The target was Migration and invasion enhancer 1.

Target sequence: MESKLNEKHKVNVDIEYCGVCDFKRQCNELKTFLENSSSDADVSCTVGRRGAFEVKINNVLVHSKLQTIAFPDHQDIADNVKLCKEGKEMKSVKQQTITDCCIS

Starting nanobody, numbered sequentially rather than by an antibody scheme: QVQLVESGGGLVQAGGSLRLSCAASGSISDLQNIGWYRQAPGKQREVVATSNILGDPYYADSVKGRFTISRDNDKNTVDLQMNNLKPEDTADYYCRAIRLDSSGTYRTYWGQGTQVTVSS

The two are predicted to dock like this:
Amino acid sequence: MESKLNEKHKVNVDIEYCGVCDFKRQCNELKTFLENSSSDADVSCTVGRRGAFEVKINNVLVHSKLQTIAFPDHQDIADNVKLCKEGKEMKSVKQQTITDCCIS
Amino acid sequence: QVQLVESGGGLVQAGGSLRLSCAASGSISDLQNIGWYRQAPGKQREVVATSNILGDPYYADSVKGRFTISRDNDKNTVDLQMNNLKPEDTADYYCRAIRLDSSGTYRTYWGQGTQVTVSS
Repeated sequence: MESKLNEKHKVNVDIEYCGVCDFKRQCNELKTFLENSSSDADVSCTVGRRGAFEVKINNVLVHSKLQTIAFPDHQDIADNVKLCKEGKEMKSVKQQTITDCCIS
Repeated sequence: QVQLVESGGGLVQAGGSLRLSCAASGSISDLQNIGWYRQAPGKQREVVATSNILGDPYYADSVKGRFTISRDNDKNTVDLQMNNLKPEDTADYYCRAIRLDSSGTYRTYWGQGTQVTVSS
């Protein structure tokens, strides 16, 4: 892993979201999740392209709503932050699944 | 596996231009990230410019407006056009690629580098 990344005390998570789509709530939810998971990451939410919810960890795009039309699994993002802090390679991020067990 | 070969380095006067090229052994269209890093003598390796799978560029603040990254998916190359070069741009320049492999792991690949020297 790049030595400059290993010298940082925290991992950067940069999230581009669609302002007109009202995805700021989704960005704040992920940010809060990461802060509560004991992740030591600097999380930023920035208004961007229509339809976007693009998550980068240390400038690597790990989830794209523009490509998948889905929001990302929050735990997979947190796990990748931990991997980056440990100097380990990241894993794919699953799409958020809303399982509705009320279907009869 | 991705093999990366850099070319285009050399000696240039301040204010001049160089074009670096990174040739990949396979398709670059499915790479999560490909771009350029540099390491000056006595300093740590730093990001210069990258292109993600969507084609979005990223530039370090120190090179914005002077450097342009471009990819050619037909030739499987990623070029760095460096204009208005300054002595502080002197460094070894490395191509880096990140591929999501079949196991779901992001794998990092580096080239061997090409030297750029900018004389004042």

All structures and binding outcomes here were predicted by computation, not measured.

The p.Leu100His/p.Gly104Thr variant's predicted affinity for the target fell sharply from that of the starting design. In the binder's CDR3, Leu100 had rested against target Ser92, and Gly104 had shared a backbone hydrogen bond with the same serine. The variant could not be placed reliably. A branched threonine may have strained a backbone shape that suited glycine, but neither mutation was tried alone.

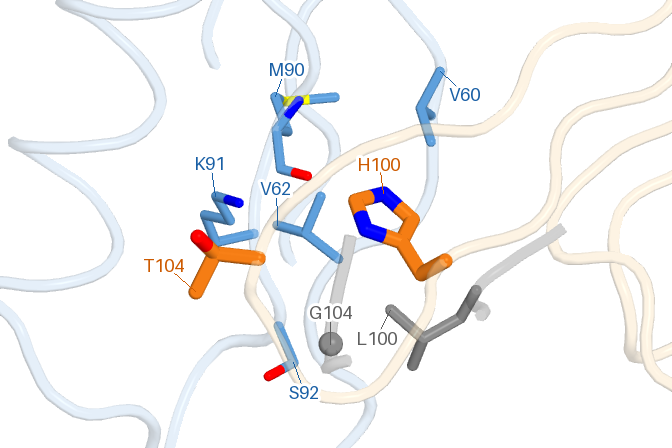
Binder p.Leu100His/p.Gly104Thr overlaid on the earlier pose, with old side chains gray, new ones orange and target residues, including Lys91 and Ser92, blue. In every panel, a dashed line is a polar contact in that particular model; the text goes by what most predictions agree on, which may be fewer bonds.

The binder was next given p.Ile98Thr/p.Leu100Trp, and the result was a steep decline in predicted binding. CDR3 Ile98 had made a nonpolar contact with target Val60, while Leu100 met target Ser92. No dependable binding mode emerged, perhaps because threonine was too polar for the valine or tryptophan too bulky for the leucine's place.

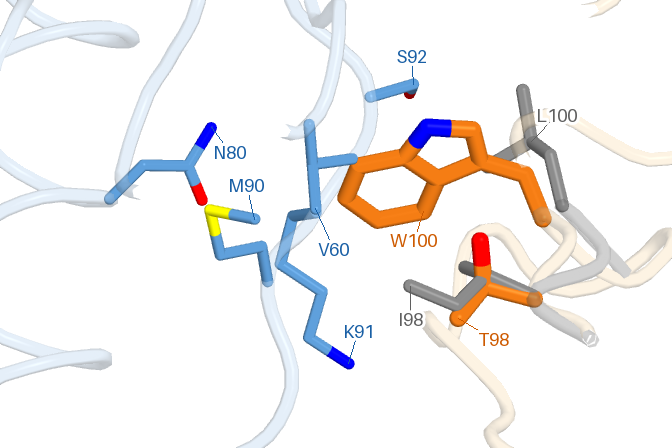
Binder p.Ile98Thr/p.Leu100Trp overlaid on the earlier pose, near target Val60 and Ser92.

Applied to the starting design, p.Leu100Thr/p.Gly104Ala strongly disfavored predicted binding. Both binder residues facing target Ser92 were again replaced, and the new contacts were uncertain. Even alanine restricts a backbone more than glycine does, although the loss of leucine's nonpolar surface could equally have been responsible.

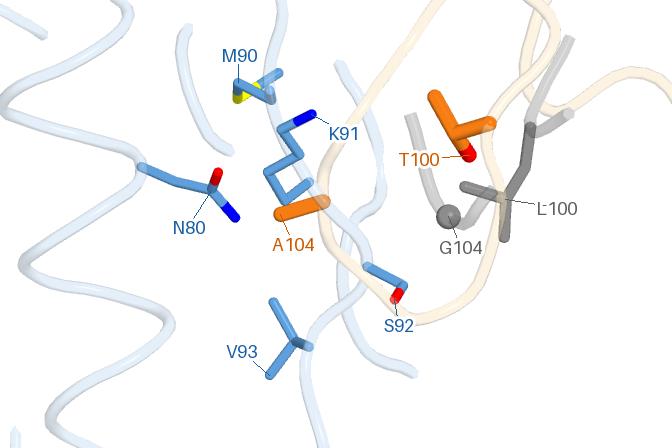
Binder p.Leu100Thr/p.Gly104Ala overlaid on the earlier pose, near target Lys91, Ser92 and Val93.

The p.Asp56Gln/p.Thr105Tyr variant's modelled affinity decreased greatly. CDR2 Asp56 had formed a salt bridge with target Arg49, and CDR3 Thr105 a hydrogen bond with target Lys91. The variant had no trustworthy placement. Glutamine lacked the charge for the bridge, and tyrosine probably held its hydroxyl too far out to stand in for threonine.

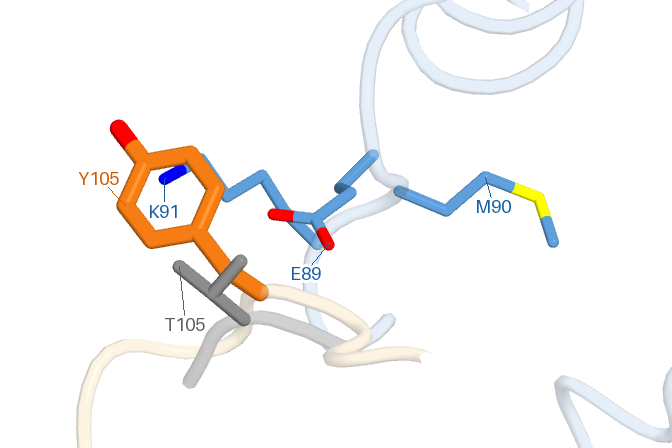
Binder p.Thr105Tyr overlaid on the earlier pose, beside target Glu89, Met90 and Lys91.

With p.Thr105Met/p.Tyr106His, the outcome was a large decline in computed binding. Binder Tyr106 had lain against target Val62, Met90 and Lys91, its backbone bonded to that of Met90. The new complex was too uncertain to interpret, but histidine offered this largely nonpolar patch a smaller, more polar ring, and methionine had no hydroxyl for target Lys91.

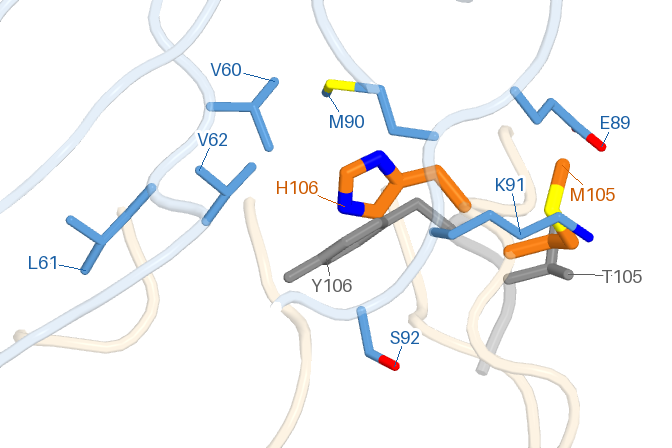
Binder p.Thr105Met/p.Tyr106His overlaid on the earlier pose, near target Val62, Met90 and Lys91.

Made in the starting design, p.Thr50Val/p.Leu100Ile weighed heavily against predicted binding. CDR2 residue 50 only grazed target Asn59 before and after, while Ile100 lost leucine's contact with target Ser92. Binder Asn33 reached target Val60, and binder Asn52 bonded to the target backbone at Asn59 and Leu61. These gains apparently could not offset the loss of salt bridges to target Arg49 and Glu89 and of binder Leu54's packing against target Leu61.

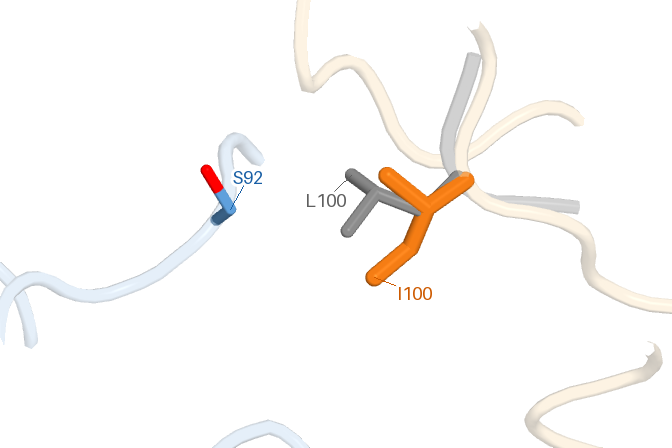
Binder p.Leu100Ile beside target Ser92.

The p.Asn52Phe/p.Ile53Pro variant's expected affinity dropped steeply. Both CDR2 residues had made only marginal contact. Phe52 now leaned on target Lys56 and Asn59, while Pro53 still just brushed target Leu61 and Gln67. However, binder Leu54 came off target Leu61, and binder Asp56 lost target Arg49, suggesting that the ring or the rigid proline had disturbed the loop.

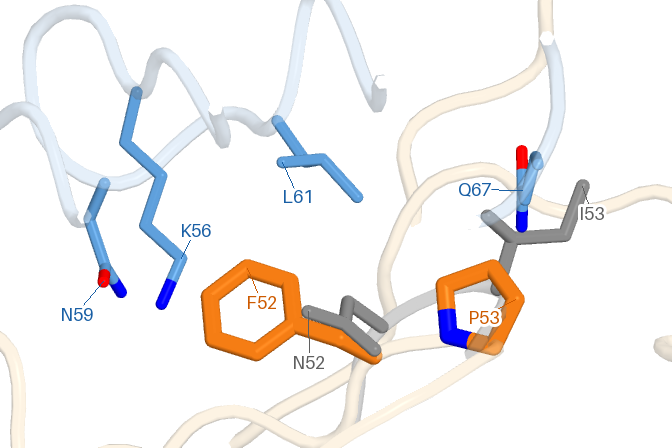
Binder p.Asn52Phe/p.Ile53Pro with target Lys56, Asn59, Leu61 and Gln67.

The binder then received p.Tyr58Leu/p.Arg107Lys, with essentially no change in predicted binding. In CDR2, leucine took over tyrosine's packing against target Asn59. In CDR3, lysine preserved the salt bridge to target Glu89 and also lay against that residue, so either positive side chain seemed to serve. The starting design was retained.

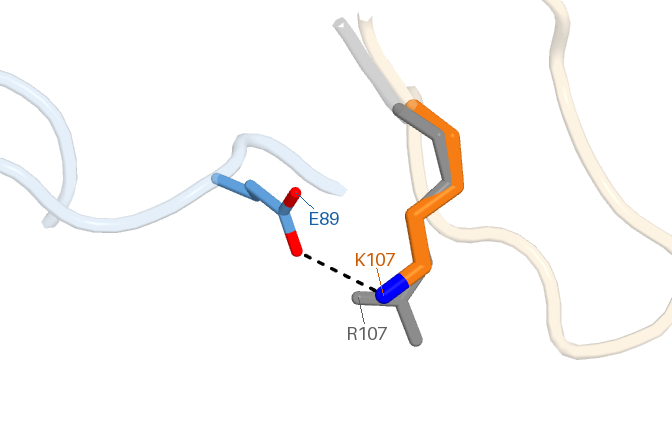
Binder p.Arg107Lys beside target Glu89.

Applied to the starting design, p.Ile98Val/p.Tyr106Phe favored predicted binding. Binder Val98 still touched target Val60, and Phe106 kept the packing against target Val62, Met90 and Lys91 and the backbone bond to Met90. The unchanged contacts did not explain the gain, though a ring without a hydroxyl may have been easier to bury. This variant became the best design so far.

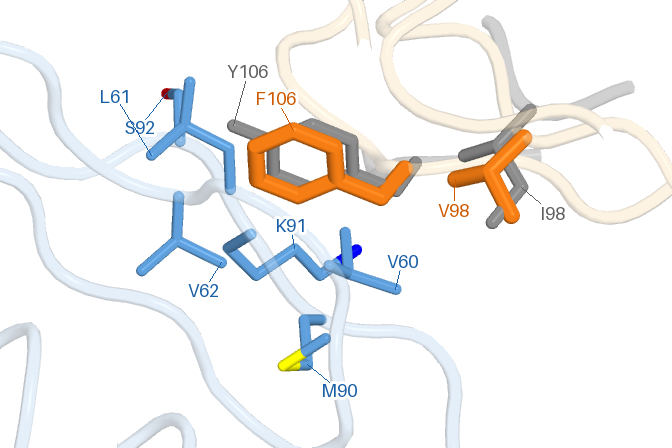
Binder p.Ile98Val/p.Tyr106Phe with target Val60, Val62, Met90 and Lys91.

The p.Asp56Thr/p.Phe106Tyr variant's predicted affinity fell far below that of the best design so far. Binder Asp56 had bridged to target Arg49 while sitting near the like charge of target Glu16. Threonine removed attraction and repulsion together, and tyrosine returned the hydroxyl to the CDR3 ring. No reliable complex emerged. Since the starting design had tolerated Tyr106, losing the aspartate may have mattered more, but the two mutations were not separated.

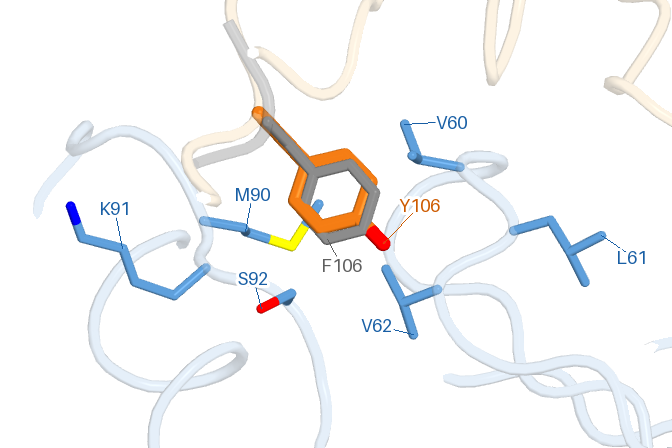
Binder p.Phe106Tyr with target Val62, Met90 and Lys91.

The binder was given p.Leu54Phe/p.Arg107Ala, and computed binding declined severely. CDR2 Leu54 had lain against target Leu61 and Gln67; Phe54 kept Leu61 but met target Ser64 in place of Gln67, and the binder moved on the target. Ala107, short and uncharged, hardly reached target Glu89, with which arginine had formed a salt bridge. The missing charge, the bulkier ring or both could have caused the loss.

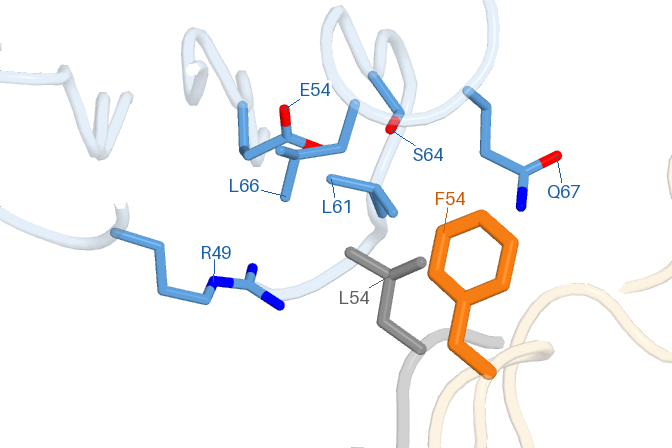
Binder p.Leu54Phe with target Leu61, Ser64 and Gln67.

Applied to the best design so far, p.Asn33Leu/p.Tyr58His favored modelled binding. CDR1 Asn33 had hydrogen-bonded to the backbone of target Asn59, whereas Leu33 nestled against both Asn59 and Val60. Binder His58 kept tyrosine's packing against target Asn59 and added a hydrogen bond to it. Either the nonpolar cover or the new bond could have helped, and both mutations were carried forward.

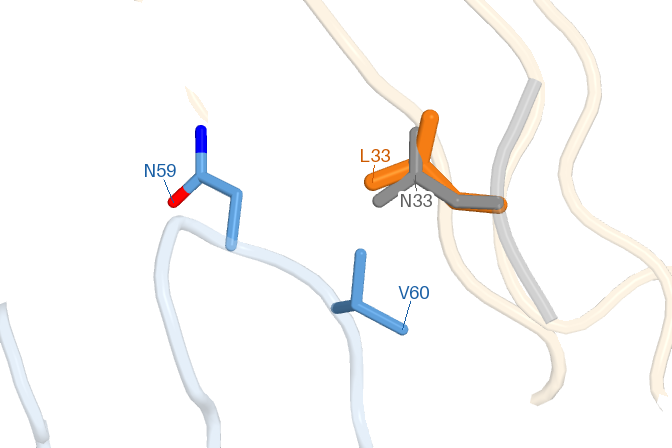
Binder p.Asn33Leu with target Asn59 and Val60.

The p.Leu54Tyr/p.Leu100Phe variant's predicted affinity decreased markedly. Binder Tyr54 stayed on target Leu61 and traded leucine's contact with target Gln67 for a hydrogen bond to target Glu54, while Phe100 rested on target Ser92 as leucine had. Binder Asn52 and Ile53 picked up target Asn59 and Leu61, respectively. However, binder Gln32 lost its bond to the backbone of target Leu61, and binder Asp56 its bridge to target Arg49. Making room for the larger rings may have cost more than the new contacts returned.

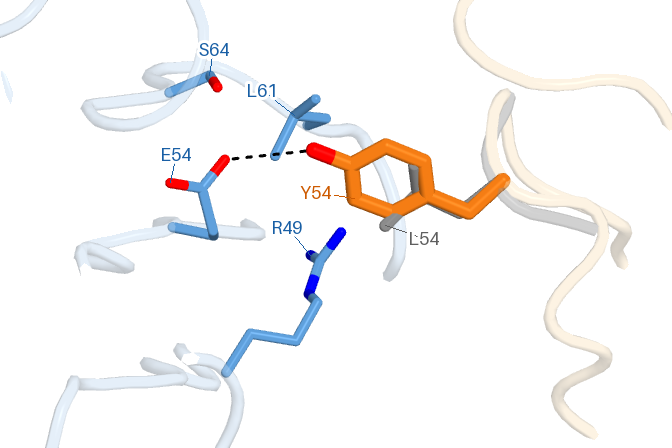
Binder p.Leu54Tyr near target Arg49, Glu54 and Leu61, with the earlier binder overlaid on the new pose.

The pair p.Asp56Thr/p.Phe106Tyr was tried again, now in the binder carrying Leu33 and His58, and the outcome was another large decline in predicted binding. Binder Asp56 had still been paired with target Arg49, and Phe106 had extended its packing to target Ser92. Once more the variant's position was uncertain, so the intervening mutations apparently could not compensate for the lost charge and added hydroxyl.

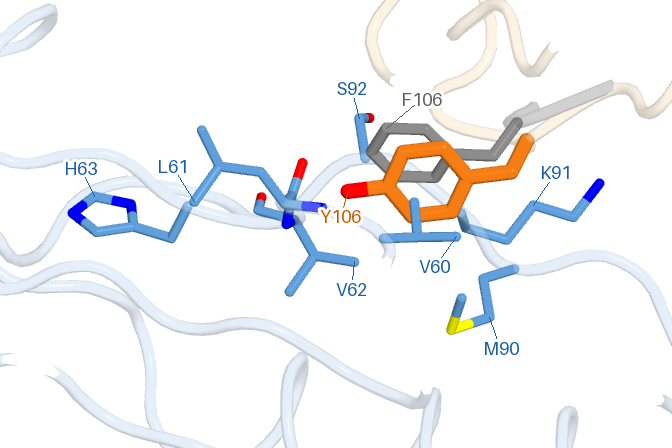
Binder p.Phe106Tyr overlaid on the earlier pose, near target Val62, Met90, Lys91 and Ser92.

In the best design so far, p.Leu54Tyr/p.Phe106Tyr strongly disfavored computed binding. Locally, little changed: binder Tyr54 kept target Leu61 and Gln67, and Tyr106 held its patch, touching target Val60 instead of Ser92. Binder Thr105 came to rest on target Glu89, but that glutamate lost its salt bridge with binder Arg107 and its bond to the backbone of binder Thr108. Binder Gln32 also let go of target Leu61. The two tyrosines thus seemed to fit at the expense of polar contacts elsewhere.

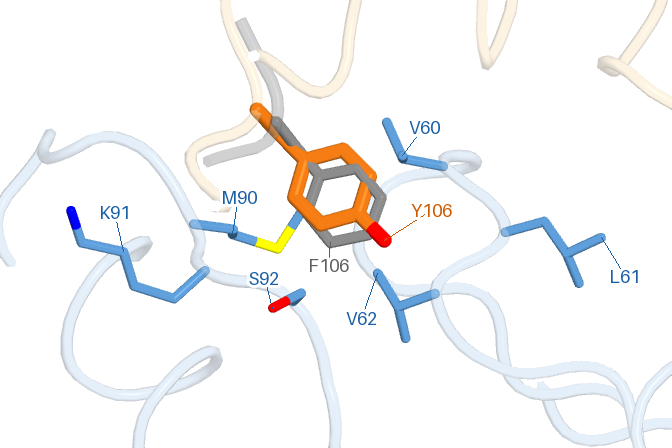
Binder p.Phe106Tyr with target Val60, Val62, Met90 and Lys91.

The p.Ile53Thr/p.Arg107Leu variant's expected affinity was far lower. Binder Ile53 had only skimmed target Leu61 and Gln67, whereas Arg107 had supplied the salt bridge to target Glu89, which leucine cannot form. The new contacts could not be established. Losing the charge was a plausible cause, though a polar residue at 53 may also have contributed.

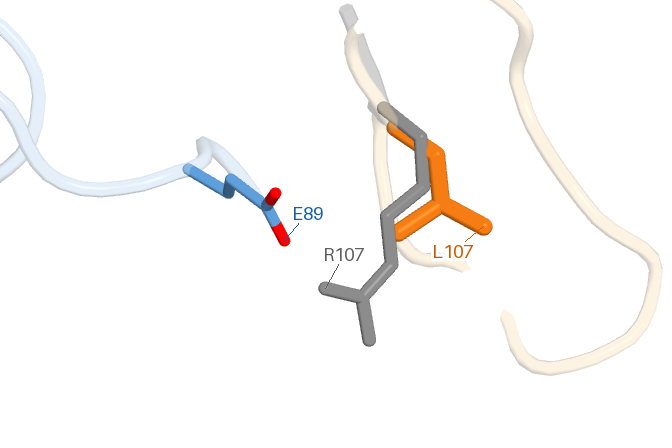
Binder p.Arg107Leu beside target Glu89.

The binder then received p.Leu54Thr/p.His58Tyr, and the outcome was an improvement in predicted binding. The smaller Thr54 gave up leucine's packing against target Leu61 and Gln67, only grazing the former, and the restored Tyr58 lay against target Asn59 without histidine's hydrogen bond. The binder settled into a different position, in which its Asn52 touched target Asn59 and bonded to both its backbone and side chain. Meanwhile binder Gln32, Asp56 and Val98 lost their contacts with target Leu61, Arg49 and Val60, respectively. Less bulk at 54 may have let CDR2 seat more favorably, but neither mutation was tested alone. Both were kept.

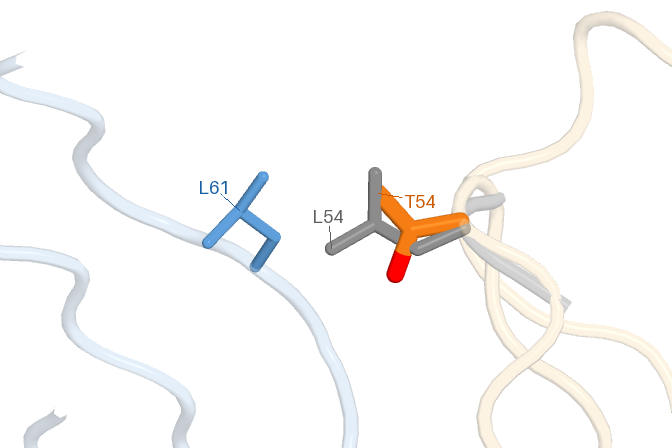
Binder p.Leu54Thr beside target Leu61, with the earlier binder overlaid on the new pose.

This variant was the best overall. It differed from the start by p.Asn33Leu/p.Leu54Thr/p.Ile98Val/p.Tyr106Phe and was predicted to bind far better, with a confidently modelled interface.

Final sequence: QVQLVESGGGLVQAGGSLRLSCAASGSISDLQLIGWYRQAPGKQREVVATSNITGDPYYADSVKGRFTISRDNDKNTVDLQMNNLKPEDTADYYCRAVRLDSSGTFRTYWGQGTQVTVSS

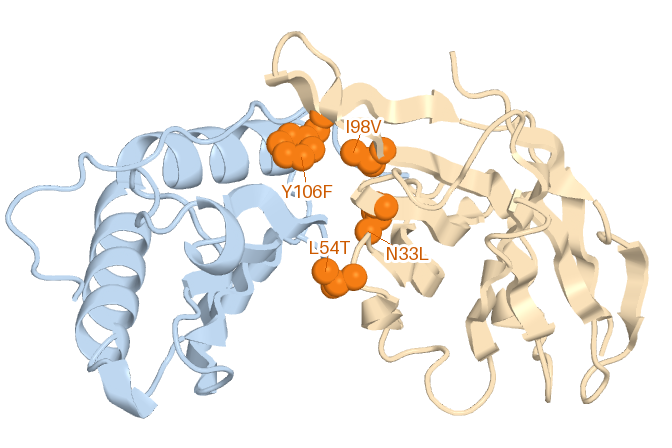
The whole final complex, with the target pale blue, the binder pale orange and side chains that differ from the start as orange spheres.

The predictions favored a binder that engaged two stretches of the target. Along the target's loop from Glu89 to Ser92, CDR3 made hydrogen bonds through the backbones of Gly104, Phe106 and Thr108, while Thr105 bonded to target Lys91. Binder position 106 did best with a nonpolar aromatic ring against target Val60, Val62, Met90 and Lys91, and position 107 with a positive charge, arginine or lysine, for target Glu89. Around target Asn59 to Leu61, the favored design had nonpolar side chains at binder positions 33 and 53, hydrogen bonds to Asn59 from Thr50 and Asn52, a small residue at 54 and a side chain able to lie against Asn59 at 58. Binder Asp56 ended up paired with target Lys56 instead of Arg49, suggesting that a negative charge there suited both poses.

The predictions went against variants that removed the charge at binder position 56 or 107, put an aromatic ring at 54, replaced Phe106 with tyrosine, or substituted Leu100, Gly104 or Thr105. Because every mutation came with a partner, these are patterns to avoid rather than established effects of single residues.